Refining a nanobody against a Bacteroidota lipocalin-like protein

The surface this nanobody covers on its target, a lipocalin-like domain-containing protein from Bacteroidota, is built from beta strands and their neighboring loops. It presents valine, leucine and tyrosine side chains, several glutamines, an arginine and some exposed backbone. All structures and effects on binding described here are computed, not measured.

Target sequence: MKFNTLKITAVALLSTLVTSCAQRLTGTWTVQRYETVTPGQQGVSLQNIGTMKFKNYGTGEKDLDYTVLGLTRAEHAPFKWTWNDGKYVSITGDDSVFSKTWIIIENKRNHQKWKSTDGTNHIQILELRK

Starting nanobody: QVQLVESGGGSVQAGGSLRLSCAASGSSFSIRLTAWFRQAPGKGREGVAVILVLELTMDAVKGRFTISQDNAKNTLYLQMNSLKPEDTAMYYCAASQPGQFLSEHFSSDNLDYWGQGTQVTVSS

Numbering is sequential along each chain and follows no antibody scheme. Target residues are labeled as such, and all others belong to the binder. Each trial modifies the template, the best design so far.

In the starting design, CDR2 lays V50, L52, V53, L54 and L56 across target Y34, V44, L46, Y66, V68 and L71. R32 of CDR1 hydrogen bonds to target Q41 and Q42. In CDR3, F101 pairs its backbone with that of target S45, while F106 and L111 rest against target L69.

Trial 1 makes T57->Y at a CDR2 position that grazes target L71 and R73. The variant ranks about the same, so the template stays. Tyrosine only brushes target L71 and T72, suggesting that its ring finds little to grip. R32 loses its bond to target Q41, and L54 leaves target L46.

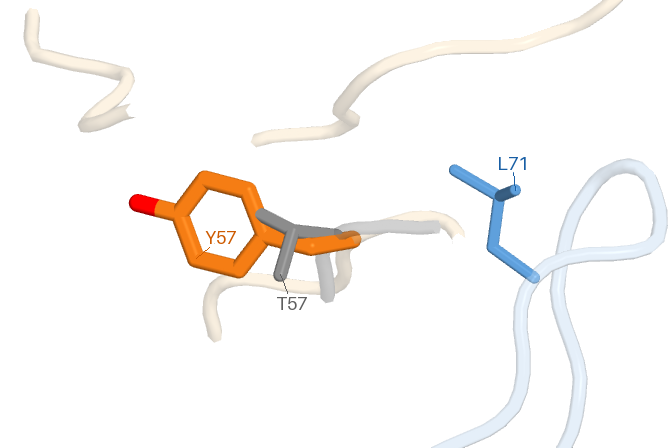
T57->Y beside target L71, with the old side chain gray, the new one orange and the target blue. These views use one predicted model apiece and draw its polar contacts as dashes; the discussion ignores those that don't recur across predictions.

Trial 2, L111->K, replaces a CDR3 leucine lying against target L69. The substitution is predicted to impair binding severely, and the binder can no longer be placed reliably. A charged lysine is probably a poor cover for the target's leucine.

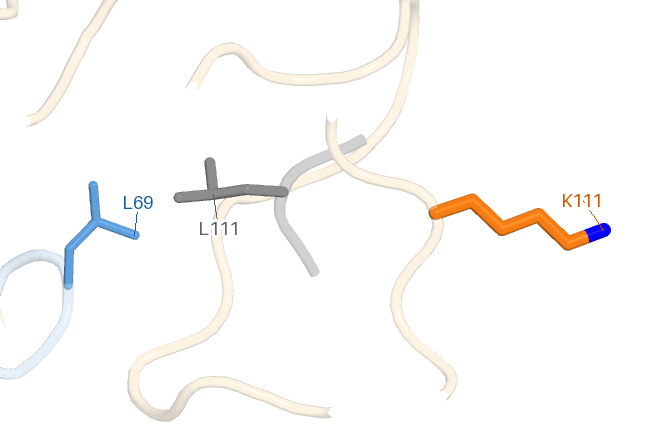
L111->K with target L69.

Trial 3 tests T57->F, again on the fringe of target L71 and R73. Predicted binding is essentially unchanged, and threonine stays. The ring skims target L71, and R32 again loses its bond to target Q41. Position 57 appears peripheral.

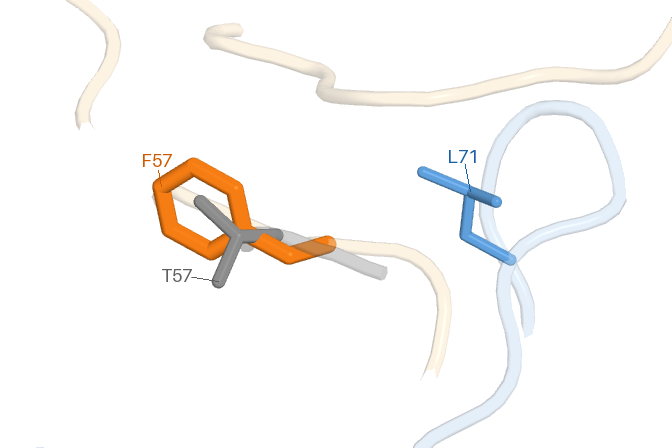
T57->F with target L71.

Trial 4, L56->K, alters a CDR2 residue nestled among target Y66, V68, L71 and R73. This is computed to be highly unfavorable and leaves no dependable model of the complex. Lysine would likely bury a positive charge among nonpolar groups, close to the target's arginine.

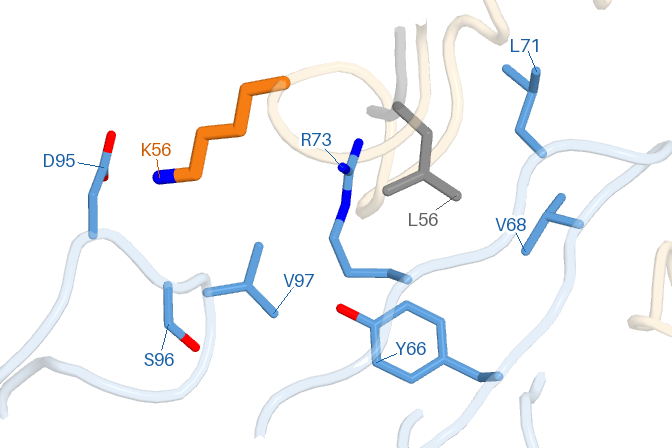
L56->K with target Y66, V68, L71 and R73.

Trial 5 combines V53->N + L54->E + F101->S + L102->N. V53 and L54 cover the patch around target Y34 and L46, F101 bonds to target S45, and L102 meets target Q47. The combination ranks far worse, with its placement uncertain. Exchanging nonpolar side chains for polar ones probably forfeits hydrophobic burial, though no single substitution can be blamed.

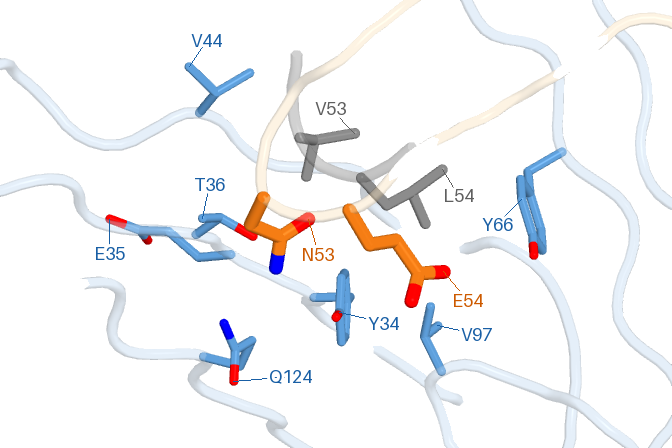
V53->N + L54->E with target Y34, T36, V44, Y66 and V97.

Trial 6 makes T34->S + L56->M + T57->S + Q100->R. Apart from the well-packed L56, these residues make only light contact: T34 in CDR1 with target L69, T57 with target L71 and R73, and Q100 in CDR3 with target Q42, G43 and S45. The set is predicted to impair binding. Methionine keeps leucine's partners and R100 pairs with the backbone of target S45, but the binder shifts. R32 and V53 lose their hydrogen bonds, which may outweigh new packing around target V68 and L69.

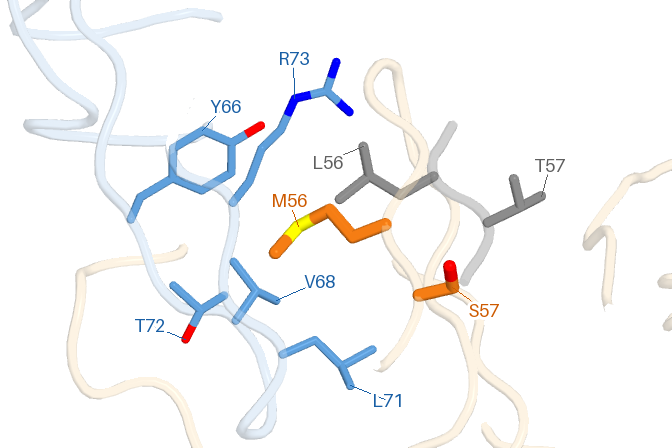
L56->M + T57->S with target Y66, V68, L71 and R73.

In trial 7, M58->F changes a CDR2 residue that just reaches target L71. It ranks far worse and yields no trustworthy placement. So slight an original contact does not explain the loss, although a rigid ring may fit poorly where methionine can bend.

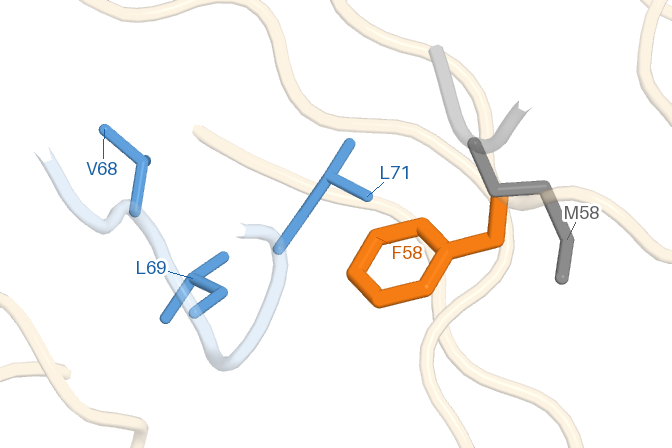
M58->F with target V68, L69 and L71.

Trial 8 makes L56->I amid target Y66, V68, L71 and R73. The substitution is computed to be about neutral, so leucine stays. Isoleucine keeps those partners and adds target T72, while E55 gains a backbone hydrogen bond with target R73. The site seems to accept either aliphatic shape.

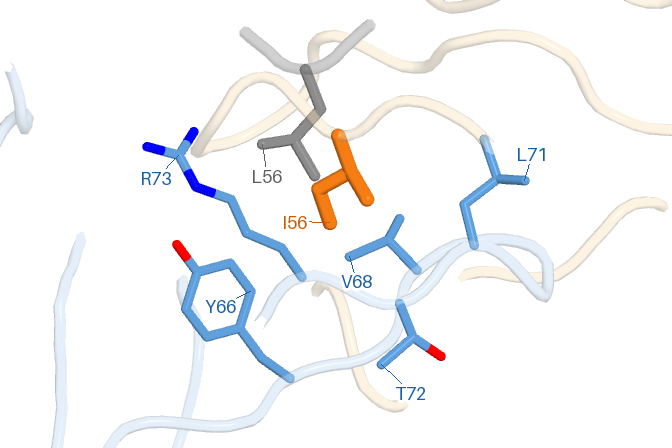
L56->I with target Y66, V68, L71, T72 and R73.

Trial 9 is R32->M + V53->N + M58->L + D59->F. R32 bonds to target Q41 and Q42, V53 sits among target Y34, V44, S45 and L46, M58 grazes target L71, and D59 has no regular partner. The variant ranks about level with the template, which is retained. The binder shifts, M32 loses contact, N53 touches target T36, and L54 leaves most of its patch. New contacts may compensate: L58 settles against target V68, L71 and R73, and E55 forms a salt bridge with target K100, albeit near the like charge of target D118.

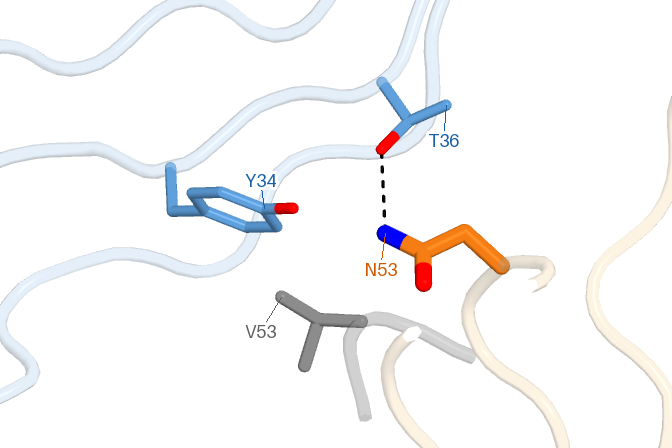
V53->N with target Y34 and T36.

Trial 10, L54->H, replaces the leucine touching target Y34, L46, Y66 and V97. It is computed to be unfavorable, and the binding geometry becomes uncertain. Histidine's polar ring is probably a poorer match for this hydrophobic patch.

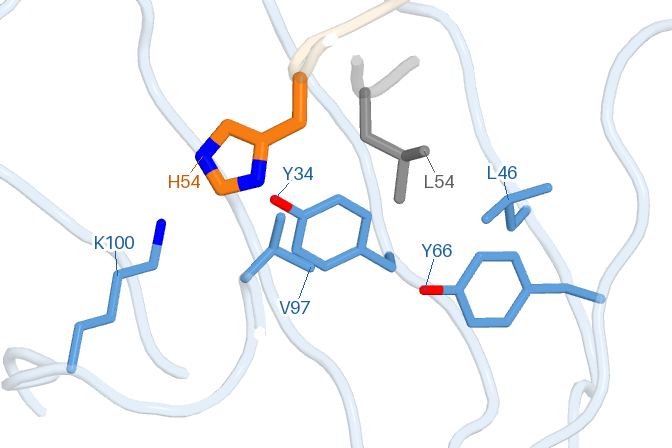
L54->H with target Y34, L46, Y66 and V97.

Trial 11 combines T34->V + L52->I + L56->F + F101->G, whose original partners include target L69, V44, Y66 and S45, respectively. It ranks worse. V34 presses against target L69, and I52 and F56 preserve the earlier contacts, but G101 loses the backbone bond to target S45. Glycine may loosen CDR3, although its effect is not isolated.

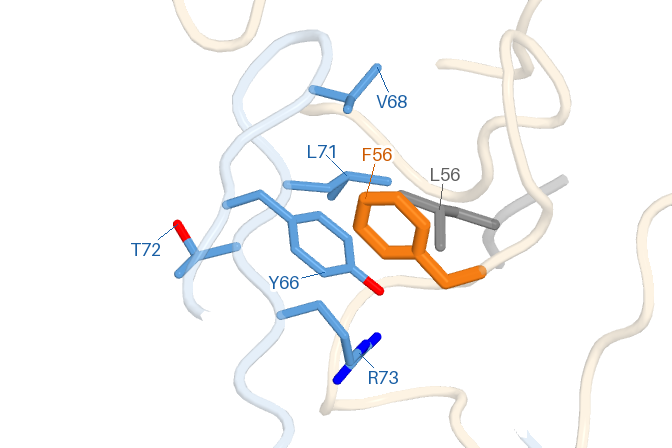
L56->F with target Y66, V68, L71 and R73.

Trial 12 makes Q100->D where glutamine brushes target Q42, G43 and S45. It is predicted to improve binding and becomes the template. D100 lies near the like charge of target E35, so its own contacts do not explain the gain. The benefit may be indirect, since S103 now meets target L46.

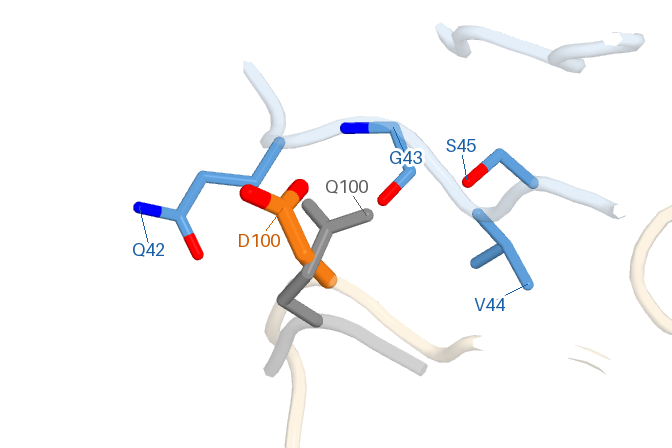
Q100->D with target Q42, G43, V44 and S45.

Trial 13 tests V53->M + L54->F + D100->T + F106->V. V53 and L54 share target L46, D100 sits near target E35, and F106 covers target L69. The set is computed to be unfavorable. F54 adds target F98, T100 bonds to the backbone of target G43, and V106 touches target V68 and L69. However, M53 loses target V44 and the backbone bond to target T36, and R32 releases target Q42 and V44. These losses plausibly dominate.

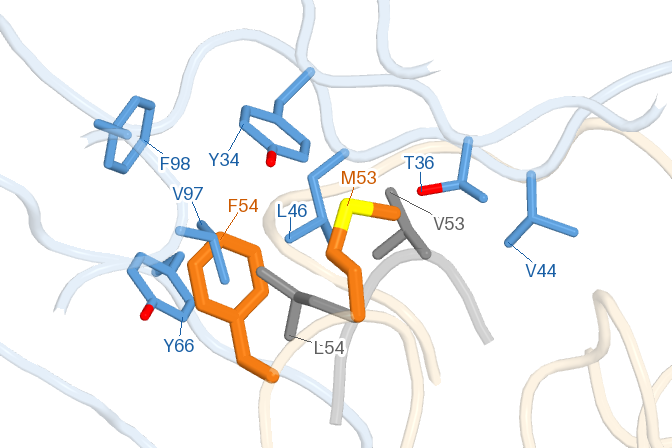
V53->M + L54->F with target Y34, L46, Y66, V97 and F98.

Trial 14 is F29->M + V50->I + V53->I + T57->W. V50 contacts target V68, L69 and L71, and V53 the patch around target Y34 and V44. F29 in CDR1 has no lasting contact, and T57 skims target L71. The variant ranks far worse and cannot be positioned with confidence. Extra bulk at the closely packed valines is one possible cause.

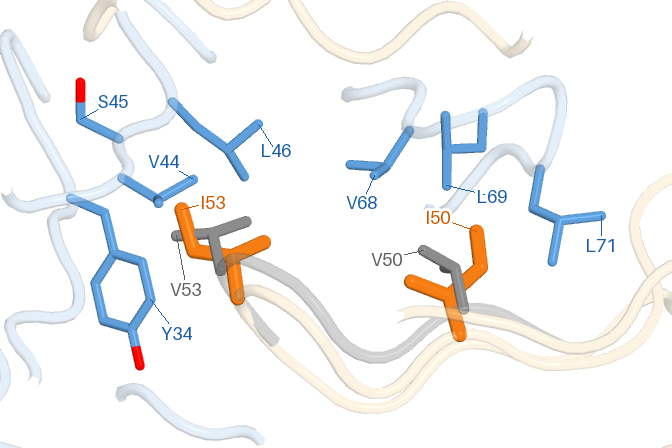
V53->I + V50->I with target Y34, V44, L46, V68, L69 and L71.

Trial 15 changes CDR3 through G99->I + D100->N + F101->Y + E104->P. G99 grazes target Q42 through V44, D100 neighbors target E35, F101 engages target V44 and S45, and E104 has no consistent partner. The combination is computed to be favorable and is carried forward. I99 meets target V44, Y101 lies against target Q47, and P104 brushes target T67. N100 and L102 now both pair with the backbone of target S45, and L102 reaches target L46 and V68. The extended pairing and the removal of a repulsive charge may both help, but the credit belongs to the set.

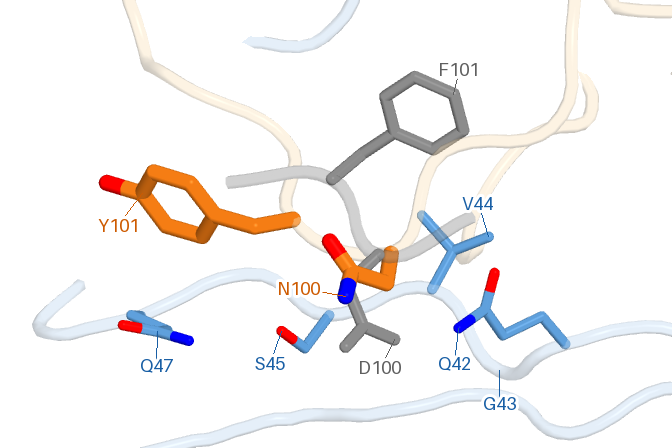
D100->N + F101->Y with target Q42, V44, S45 and Q47.

Trial 16 makes L52->I alone, at a CDR2 contact with target V44. It ranks better and becomes the template. Isoleucine keeps that contact, while L102 moves from target L46 and V68 onto target V44, which I99 leaves. The altered branching may allow a better fit around that valine. The same substitution was part of trial 11, a reminder that a group's result does not settle the worth of each member.

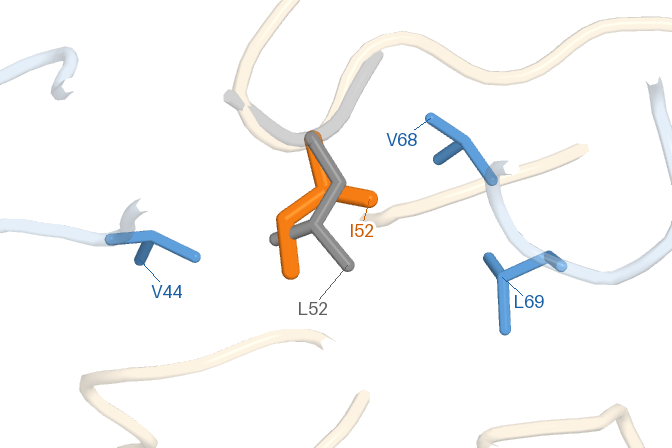
L52->I with target V44, V68 and L69.

Trial 17 combines V50->M + L56->Y + N100->Q + S107->I. V50 and L56 share target V68 and L71, N100 engages target Q42 and S45, and S107 in CDR3 grazes target L69. The set is predicted to impair binding greatly. M50 keeps its partners and I107 remains marginal, but Y56 retains only target L71. Q100 preserves the backbone pairing yet loses the additional bond to target S45, and I52 and L102 leave target V44. Larger side chains may be prying the interface apart.

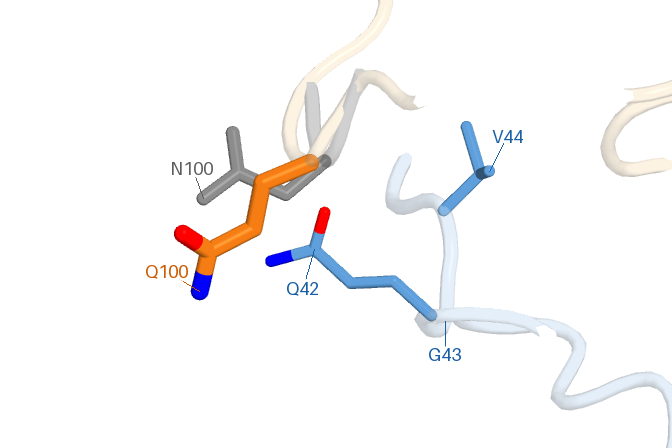
N100->Q with target Q42, G43 and V44.

The best design is that of trial 16, carrying L52->I + G99->I + Q100->N + F101->Y + E104->P. It ranks far better than the start, and its interface is predicted with moderate confidence.

Final nanobody: QVQLVESGGGSVQAGGSLRLSCAASGSSFSIRLTAWFRQAPGKGREGVAVIIVLELTMDAVKGRFTISQDNAKNTLYLQMNSLKPEDTAMYYCAASQPINYLSPHFSSDNLDYWGQGTQVTVSS

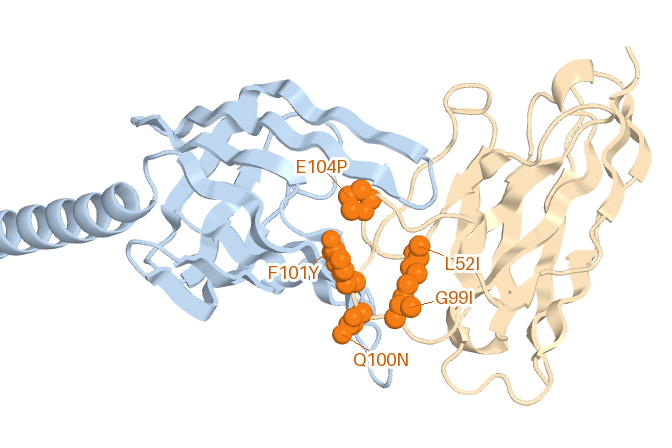
The final complex, with the target pale blue, the binder pale orange and side chains that differ from the start as orange spheres.

For this target, the predictions favor a compact aliphatic CDR2: valines at 50 and 53, isoleucine at 52 against target V44, leucine at 54 between target Y34 and Y66, and leucine or isoleucine at 56. They favor a CDR3 whose backbone pairs with target S45 through N100 and L102, with Y101 on target Q47 and the nonpolar F106 and L111 over target L69. R32 contributes a hydrogen bond to target Q42, while aromatic rings at 57 bring no predicted gain. The changes to avoid are lysine at 56 or 111, histidine at 54 and phenylalanine at 58. On the weaker evidence of combined substitutions, extra bulk at 50, 53 or 56 and glycine or serine at 101 are also disfavored.